Designing an antibody against a Deinococcus barstar family protein

Target sequence: MNLSALTETGPTCVHFASVQEVAAFLEHPCDLAVFHLRGAELGSEAQVFSRVARAMGFPAWFEHHRDALGDGLRDLAWHPAHGYLLIVWDAEEASARALEVLRHSWECSAPSWHVPSDHDEFGPLHPTPFHLVLVGQESRVFSDPAGEG

Starting antibody Fv: VH: EVQLQESGPSLVKPSQTLSLTCSVTGDSKTRIFWSWIRKFPGNKLEYMGYILPEDITKYHPSLKSRISITRDTSKNQHYLQLSSVTTEDTATYYCANFLTTYWGEGTLVTVSA VL: DIVLTQSPATLSVTPGDSVSLSCRASQSIGKNLHWYQQKSHESPRLLIKYATTLHSGIPSRFSGSGSGTDFTLSINSVETEDFGMYFCQQTNTFPYTFGGGTKLEIK

Folding the sequences together gives this model.
Amino acid sequence: MNLSALTETGPTCVHFASVQEVAAFLEHPCDLAVFHLRGAELGSEAQVFSRVARAMGFPAWFEHHRDALGDGLRDLAWHPAHGYLLIVWDAEEASARALEVLRHSWECSAPSWHVPSDHDEFGPLHPTPFHLVLVGQESRVFSDPAGEG
Amino acid sequence: EVQLQESGPSLVKPSQTLSLTCSVTGDSKTRIFWSWIRKFPGNKLEYMGYILPEDITKYHPSLKSRISITRDTSKNQHYLQLSSVTTEDTATYYCANFLTTYWGEGTLVTVSA
Amino acid sequence: DIVLTQSPATLSVTPGDSVSLSCRASQSIGKNLHWYQQKSHESPRLLIKYATTLHSGIPSRFSGSGSGTDFTLSINSVETEDFGMYFCQQTNTFPYTFGGGTKLEIK
Repeated sequence: MNLSALTETGPTCVHFASVQEVAAFLEHPCDLAVFHLRGAELGSEAQVFSRVARAMGFPAWFEHHRDALGDGLRDLAWHPAHGYLLIVWDAEEASARALEVLRHSWECSAPSWHVPSDHDEFGPLHPTPFHLVLVGQESRVFSDPAGEG
Repeated sequence: EVQLQESGPSLVKPSQTLSLTCSVTGDSKTRIFWSWIRKFPGNKLEYMGYILPEDITKYHPSLKSRISITRDTSKNQHYLQLSSVTTEDTATYYCANFLTTYWGEGTLVTVSA
Repeated sequence: DIVLTQSPATLSVTPGDSVSLSCRASQSIGKNLHWYQQKSHESPRLLIKYATTLHSGIPSRFSGSGSGTDFTLSINSVETEDFGMYFCQQTNTFPYTFGGGTKLEIK
């Protein structure tokens, strides 16, 4: 998998990577604001809200529910950057439900960053990368069975 | 260029805790992750563990109850602690980045009464 | 744990010879196999990453091949500075493990 795409806008697809691939990517300078989550701390939907809010510095007024998470992910005014990267380490330790909530919230938010609207009062003025990477042990997390022969 | 240097005692008594420091200098890359490796007499290498962001650590299962890897980014240092040592822990200890493309010089630690 | 078996344990050669060092994994590791050189009184040096990719700054006389369980490090026309220990390492499954090493020595 070529992680250099993380510095560019593109399709809203979750990236699966090994620890080795992500470490190699992060050792090179880049303009991304990088946020880290632990898979072991993503055991429930409620933990997704609390852990994302802490990792990304959401304001104290943030309410812990799906609509607010989506609004926060589309906003990020409290953390301006030229691009955003959200990494889930040890993703296989997270609950499937928690990962689905996170993935869905990101999938619903990322398009407005990648292709901004001139008529939108909120969101970026320019195309801004915003990617989600799930990191796991070796190729088990790296594999995408839906797309492969 | 990143340079790594191990420091700490060369002799530790059985049942004590081995404590080593890795100091990082030179052209540092932001977001470098760290690991510890040791080489036993007889040229056997063991990958002891690593530390990632959010202090996410992973340790060799045989060491898990005795090992701690920590860091202090303000000092550009990371640390190895290995408790309850025995003579079987006598080895040359290396710090390295996670990808093991940069290695320290190594420090021989002898565990002896 | 994944066991890496290196052979031969010792290889005695004359400068100018071409040699191959073997590393076999106890289960498939894809291409997650790396080769290191360690000379006396020095730290290990990465030679080959991901079975076949030459690390930056390593002479082109070094090459790697293989995938799955059988891997080979080749040195075309051994030079005097090449003598020392060679280790393979897998990073497919934690704990990451090393082979027992092959000593390359002058005949």

The site spans a helical face (Val19, Gln20, Ala23, Ala24, Leu26, Glu27), strand residues (His36, Arg38, Trp89) and nearby loops (Pro29, Asp90, Glu138, Ser139). Antibody residues carry H: or L: for the heavy or light chain and are numbered sequentially along each; unprefixed residues are the target's. All structures and binding outcomes here are computer predictions, not measurements.

1. Suppose H:phenylalanine 98 to histidine and L:threonine 93 to asparagine were introduced. What would happen? Predicted binding falls sharply, and no reliable pose remains. H:Phe98 rests on Val19, Gln20 and Ala23, a largely nonpolar patch that may suit histidine poorly. L:Thr93 only grazes Gln137 and Glu138, though its replacement could contribute.

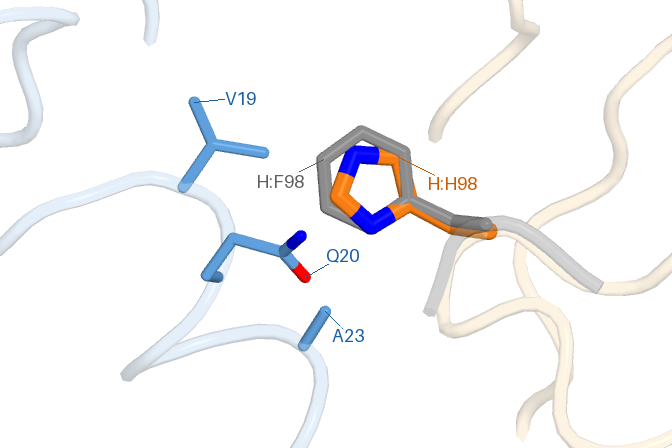
H:Phe98 to histidine beside Val19, Gln20 and Ala23, with the old side chain gray, the new one orange and the target blue. Each close-up shows one of several predicted models, with close polar atoms joined by dashes; the text goes by what most predictions agree on, which may be fewer bonds.

2. Is the H:lysine 29 to arginine variant predicted to bind less well than the working design? No, about as well. The lysine lies against Glu27 while arginine finds no lasting contact, so that interaction seems dispensable.

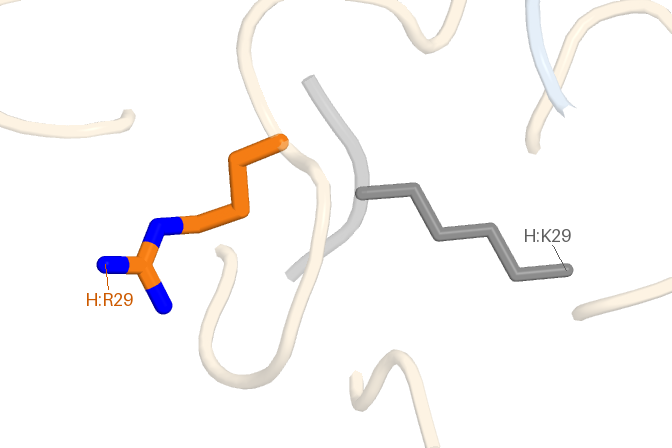
H:Lys29 to arginine, with the old binder laid onto the new pose and no target residue near enough to draw.

3. Should H:leucine 52 to arginine with H:isoleucine 56 to tyrosine be avoided? Yes, modelled binding drops. H:Arg52 keeps Trp89 and pairs with Asp90 but loses Val19, and H:Tyr56 keeps Arg38 but loses Trp89. H:Lys58 shifts its salt bridge from Asp90 to Glu138. The new polar contacts apparently cannot repay the lost nonpolar packing.

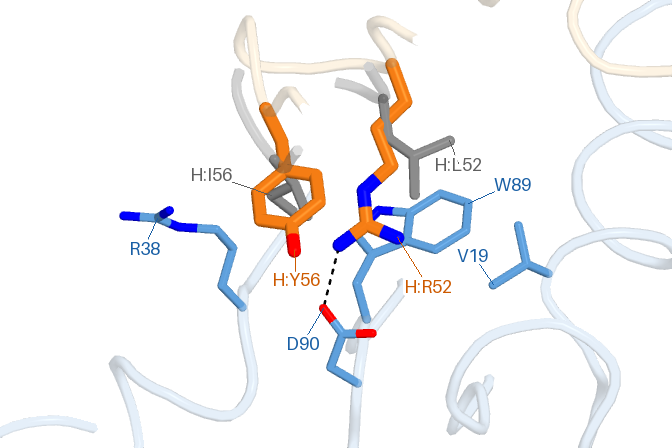
H:Leu52 to arginine and H:Ile56 to tyrosine, with Val19, Arg38, Trp89 and Asp90.

4. Does H:isoleucine 32 to tyrosine with H:isoleucine 56 to leucine improve predicted binding? No, it is roughly neutral. H:Tyr32 still meets Glu27, and leucine, similar to isoleucine in size and greasiness, still covers Arg38 and Trp89.

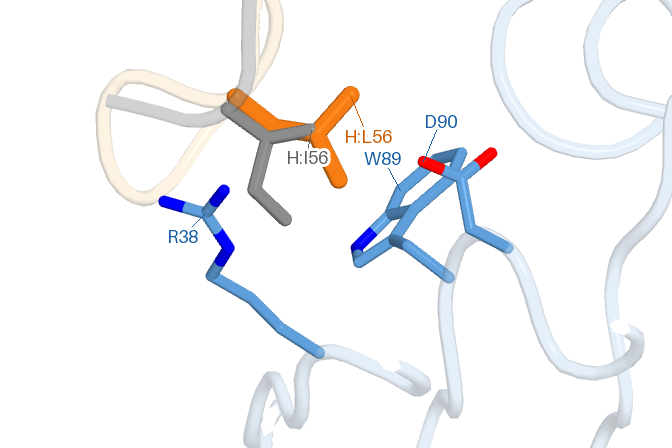
H:Ile56 to leucine, with Arg38, Trp89 and Asp90.

5. What would H:tyrosine 50 to aspartate with H:phenylalanine 98 to asparagine do? Binding is expected to weaken greatly, with no dependable pose. A small amide replaces the ring on the helix, and a charge appears where H:Tyr50 brushes Val19. Either could be costly beside a nonpolar surface.

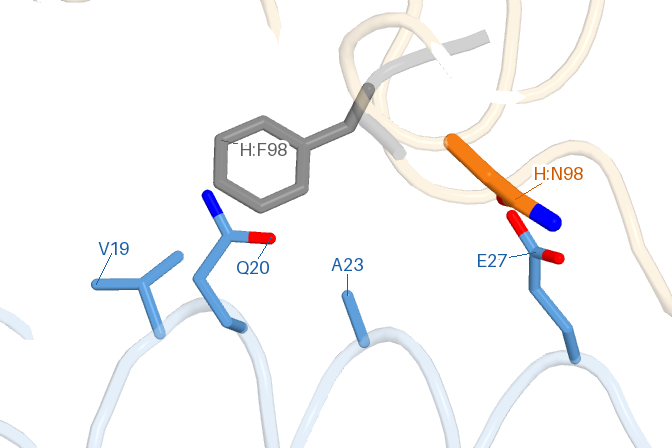
H:Phe98 to asparagine, laid onto the earlier design's pose, with Val19, Gln20, Ala23 and Glu27.

6. Does H:leucine 52 to phenylalanine with H:phenylalanine 98 to tyrosine bind less well in the model? Yes. Both positions keep their partners, and Gln20 gains hydrogen bonds from H:Tyr98, L:Tyr96 and the L:Thr91 backbone. The contacts do not explain the decline.

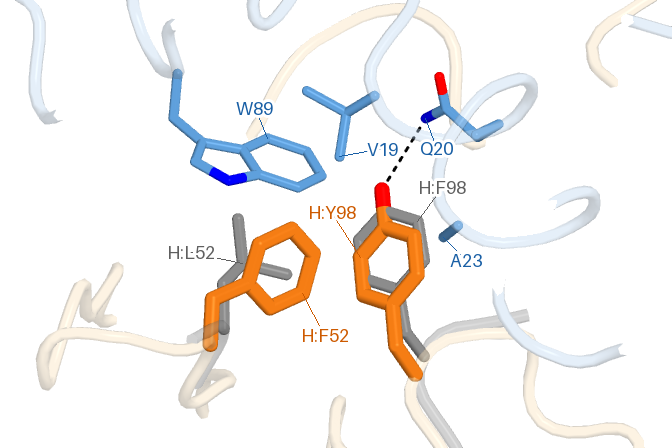
H:Leu52 to phenylalanine and H:Phe98 to tyrosine, with Val19, Gln20, Ala23 and Trp89.

7. Is H:isoleucine 56 to threonine with H:asparagine 97 to arginine a pair to avoid? Yes, computed binding falls steeply and the pose becomes uncertain. Threonine offers Arg38 and Trp89 less nonpolar surface. Arginine complements Glu27 in charge but may be too long for the spot where H:Asn97 hydrogen-bonds to it.

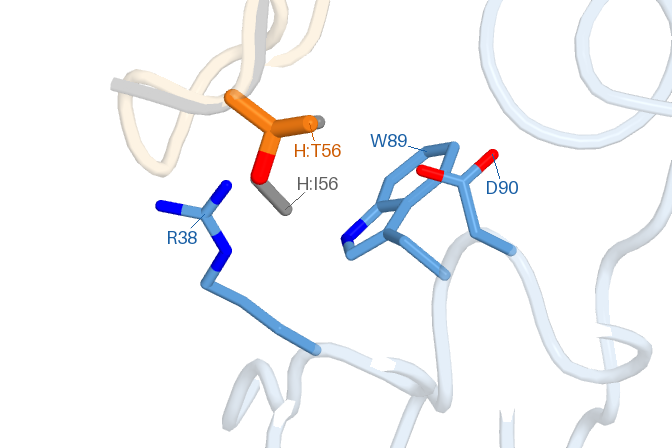
H:Ile56 to threonine, laid onto the earlier design's pose, with Arg38, Trp89 and Asp90.

8. Does H:isoleucine 32 to lysine with H:leucine 99 to serine help? No, predicted binding is far worse, without a trustworthy pose. H:Leu99 spreads across Gln20, Ala23, Ala24 and Glu27, which little serine probably cannot cover. Lysine in place of H:Ile32, next to Glu27, may add to the damage.

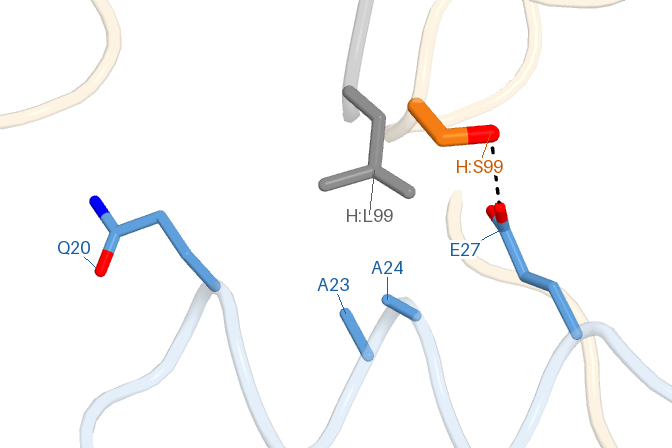
H:Leu99 to serine, with Gln20, Ala23, Ala24 and Glu27.

9. Suppose the antibody took H:tyrosine 50 to arginine and H:phenylalanine 98 to leucine. How would it fare? Much worse, by prediction, with no settled pose. Leucine is greasy but may not fill the flat ring's place on the helix. A bulky charge near Val19 is an equally possible cause.

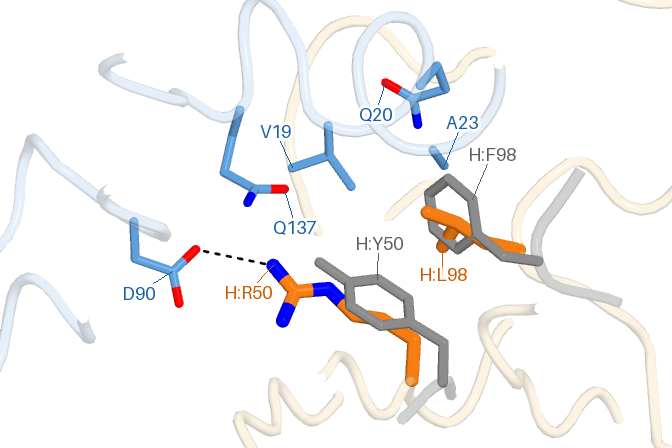
H:Tyr50 to arginine and H:Phe98 to leucine, with Val19, Gln20, Ala23, Asp90 and Gln137.

10. Does H:phenylalanine 33 to tyrosine with H:asparagine 97 to serine weaken modelled binding? Yes, severely. H:Phe33 sits among Ala23, Leu26 and Trp89, whereas tyrosine meets Glu27 instead, perhaps because its hydroxyl suits that nonpolar cluster poorly. The shorter H:Ser97 loses the hydrogen bond to Glu27, and H:Leu99 slips off Ala23 and Glu27.

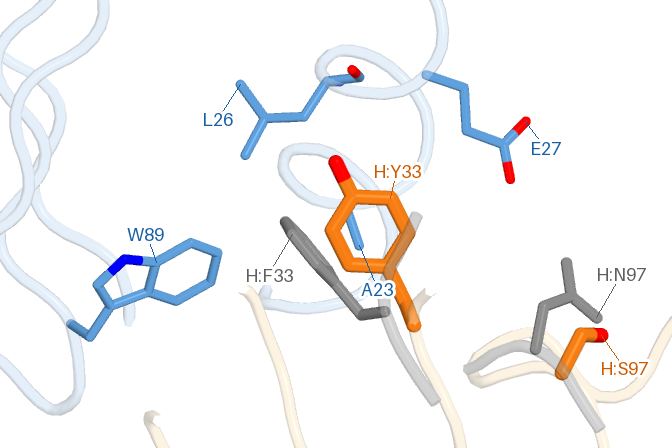
H:Phe33 to tyrosine and H:Asn97 to serine, with Ala23, Leu26, Glu27 and Trp89.

11. Should one steer clear of H:leucine 52 to aspartate with H:leucine 99 to isoleucine? Yes, expected binding plunges and no pose is convincing. Putting a charge against Val19 and Trp89 is the likelier problem, though isoleucine's earlier branching could also fit the helix badly.

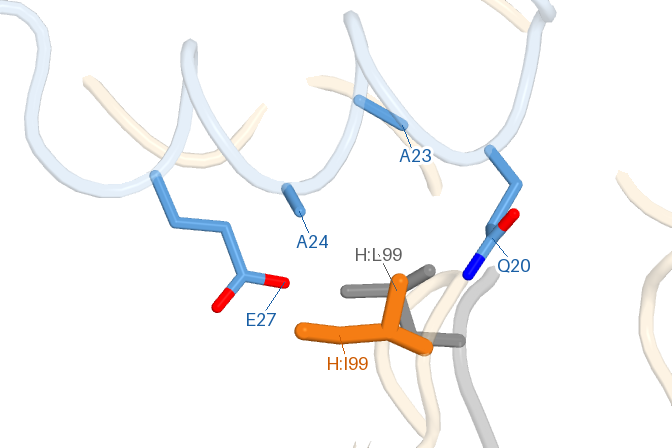
H:Leu99 to isoleucine, with Gln20, Ala23, Ala24 and Glu27.

12. Does H:leucine 99 to glycine improve binding? No, the prediction worsens. Glycine only skims Glu27, and the loss spreads: H:Arg31 leaves Leu26, H:Ile32 leaves Glu27 and H:Phe33 leaves Trp89. This lone replacement shows that the leucine matters, probably by seating neighbouring residues too. Since a pose survives, the partner replacements in rounds 8 and 11 may have contributed there.

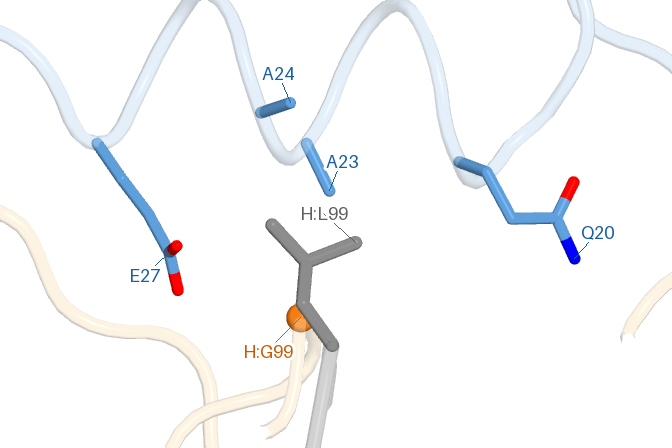
H:Leu99 to glycine, with Gln20, Ala23, Ala24 and Glu27.

13. What would follow from L:threonine 91 to aspartate? Binding would likely improve, and this becomes the working design. L:Asp91 stays against Gln20 and adds backbone hydrogen bonds to Gln20 and Ser139. L:Tyr96 also bonds to Gln20, L:Phe94 reaches Glu138 and H:Glu54 meets Arg38, although the H:Lys58 bridge to Asp90 goes. The gain may reflect a better seated loop more than the charge itself.

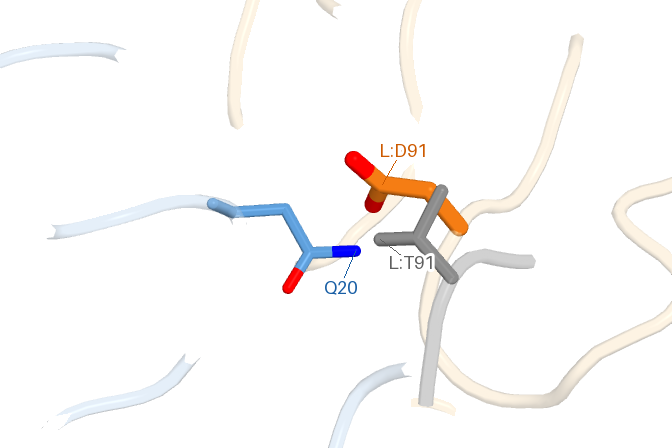
L:Thr91 to aspartate beside Gln20.

14. Is L:threonine 93 to arginine with L:phenylalanine 94 to isoleucine predicted to bind less well? No, it binds better in the model, and both are kept. L:Ile94 holds the contact with Glu138 and adds a backbone hydrogen bond to it, perhaps because a smaller side chain lets the loop approach. L:Arg93 trades a faint touch on Ser139 for one on Glu138, and H:Lys58 regains Asp90.

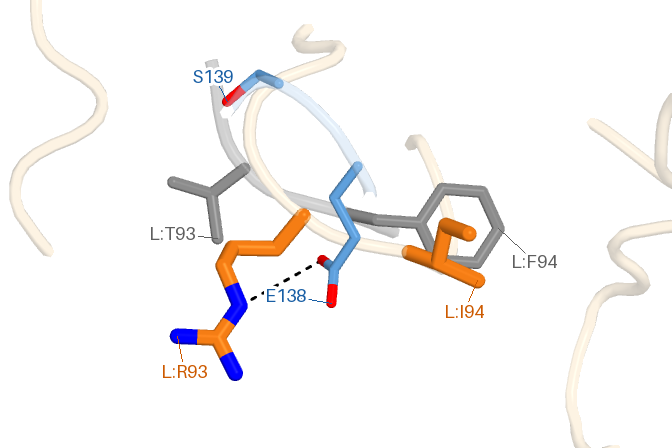
L:Thr93 to arginine and L:Phe94 to isoleucine, with Glu138 and Ser139.

15. Should H:phenylalanine 33 to valine with L:arginine 93 to threonine be avoided? Not necessarily; the prediction hardly moves, and the working design stands. Valine loses the ring's contacts with Ala23, Leu26 and Trp89, while L:Thr93 stays at the fringe. The contacts leave this tolerance unexplained, but neither the ring nor the arginine appears essential.

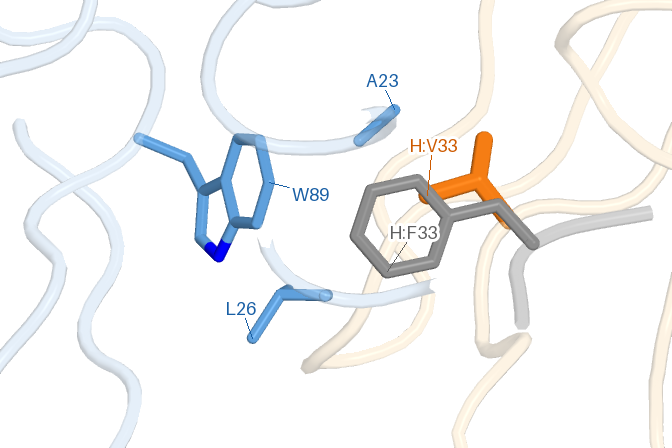
H:Phe33 to valine, with Ala23, Leu26 and Trp89.

16. Does H:phenylalanine 33 to isoleucine with L:asparagine 92 to aspartate improve predicted binding? Yes, and both enter the working design. Isoleucine, longer than valine, retains Ala23 and Trp89. H:Ile32 takes over Leu26, and H:Arg31 forms a salt bridge with Glu27. L:Asp92 gives up the asparagine's hydrogen bonds to Ser139, so the heavy-chain rearrangement is a plausible but unproven source of the gain.

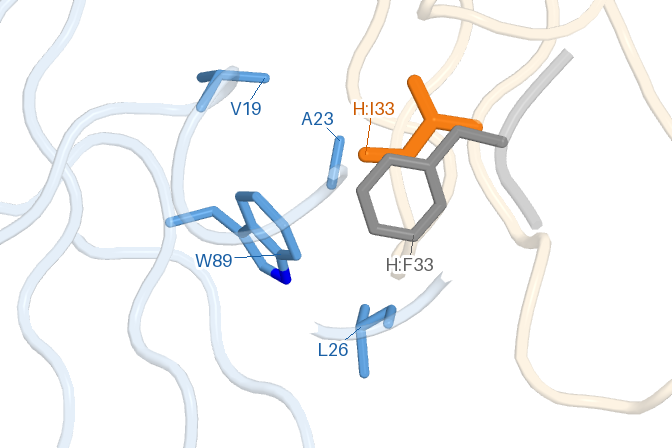
H:Phe33 to isoleucine, with Val19, Ala23, Leu26 and Trp89.

17. Suppose H:threonine 30 to serine and H:proline 53 to isoleucine were made. What then? Binding would probably weaken. Serine, lacking threonine's methyl, lets go of Glu27 and Pro29. H:Ile53 keeps His36 but loses Trp89, possibly because proline shaped that loop. H:Arg31 also loses its bridge to Glu27.

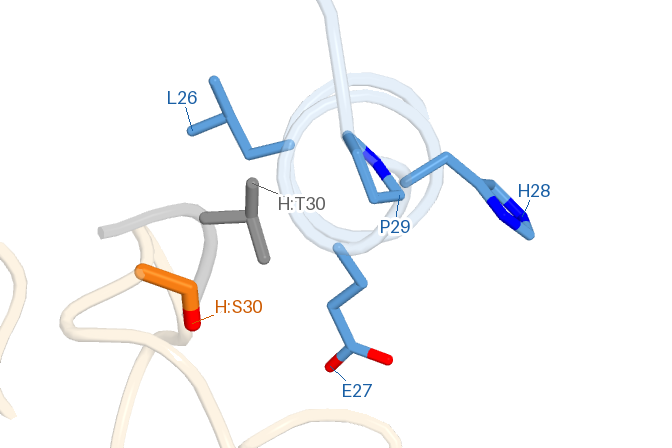
H:Thr30 to serine, with Leu26, Glu27, His28 and Pro29.

The best design is that of round 16, carrying H:Ile33, L:Asp91, L:Asp92, L:Arg93 and L:Ile94. It is predicted to bind far better than the start, with a confidently modelled interface.

Final sequence: VH: EVQLQESGPSLVKPSQTLSLTCSVTGDSKTRIIWSWIRKFPGNKLEYMGYILPEDITKYHPSLKSRISITRDTSKNQHYLQLSSVTTEDTATYYCANFLTTYWGEGTLVTVSA VL: DIVLTQSPATLSVTPGDSVSLSCRASQSIGKNLHWYQQKSHESPRLLIKYATTLHSGIPSRFSGSGSGTDFTLSINSVETEDFGMYFCQQDDRIPYTFGGGTKLEIK

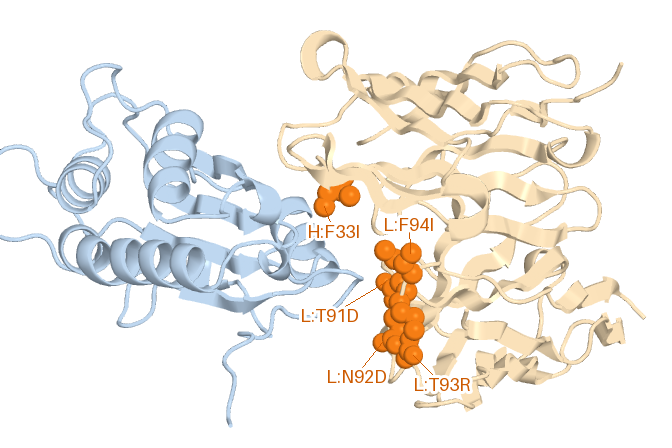
The final complex, with the target pale blue, the binder pale orange and side chains that differ from the start as orange spheres.

What does this target want? The predictions favor nonpolar cover for its helix and Trp89: H:Phe98 and H:Leu99 on the helix, isoleucine at H:33 between Ala23 and Trp89, and H:Leu52, H:Pro53 and isoleucine or leucine at H:56 around Trp89. Polar partners surround this core, with H:Arg31 and H:Asn97 at Glu27 and H:Lys58 at Asp90, while H:Thr30 rests on Glu27 and Pro29. On the light chain, they favor L:Asp91 and L:Ile94, in a loop whose backbone bonds to Gln20 and Glu138.

They disfavor stripping the side chain from H:99. With less certainty, since these replacements came in pairs, they also disfavor replacing H:Phe98 or H:Asn97, putting charge at H:50 or H:52, and trading nonpolar packing for extra polar contacts.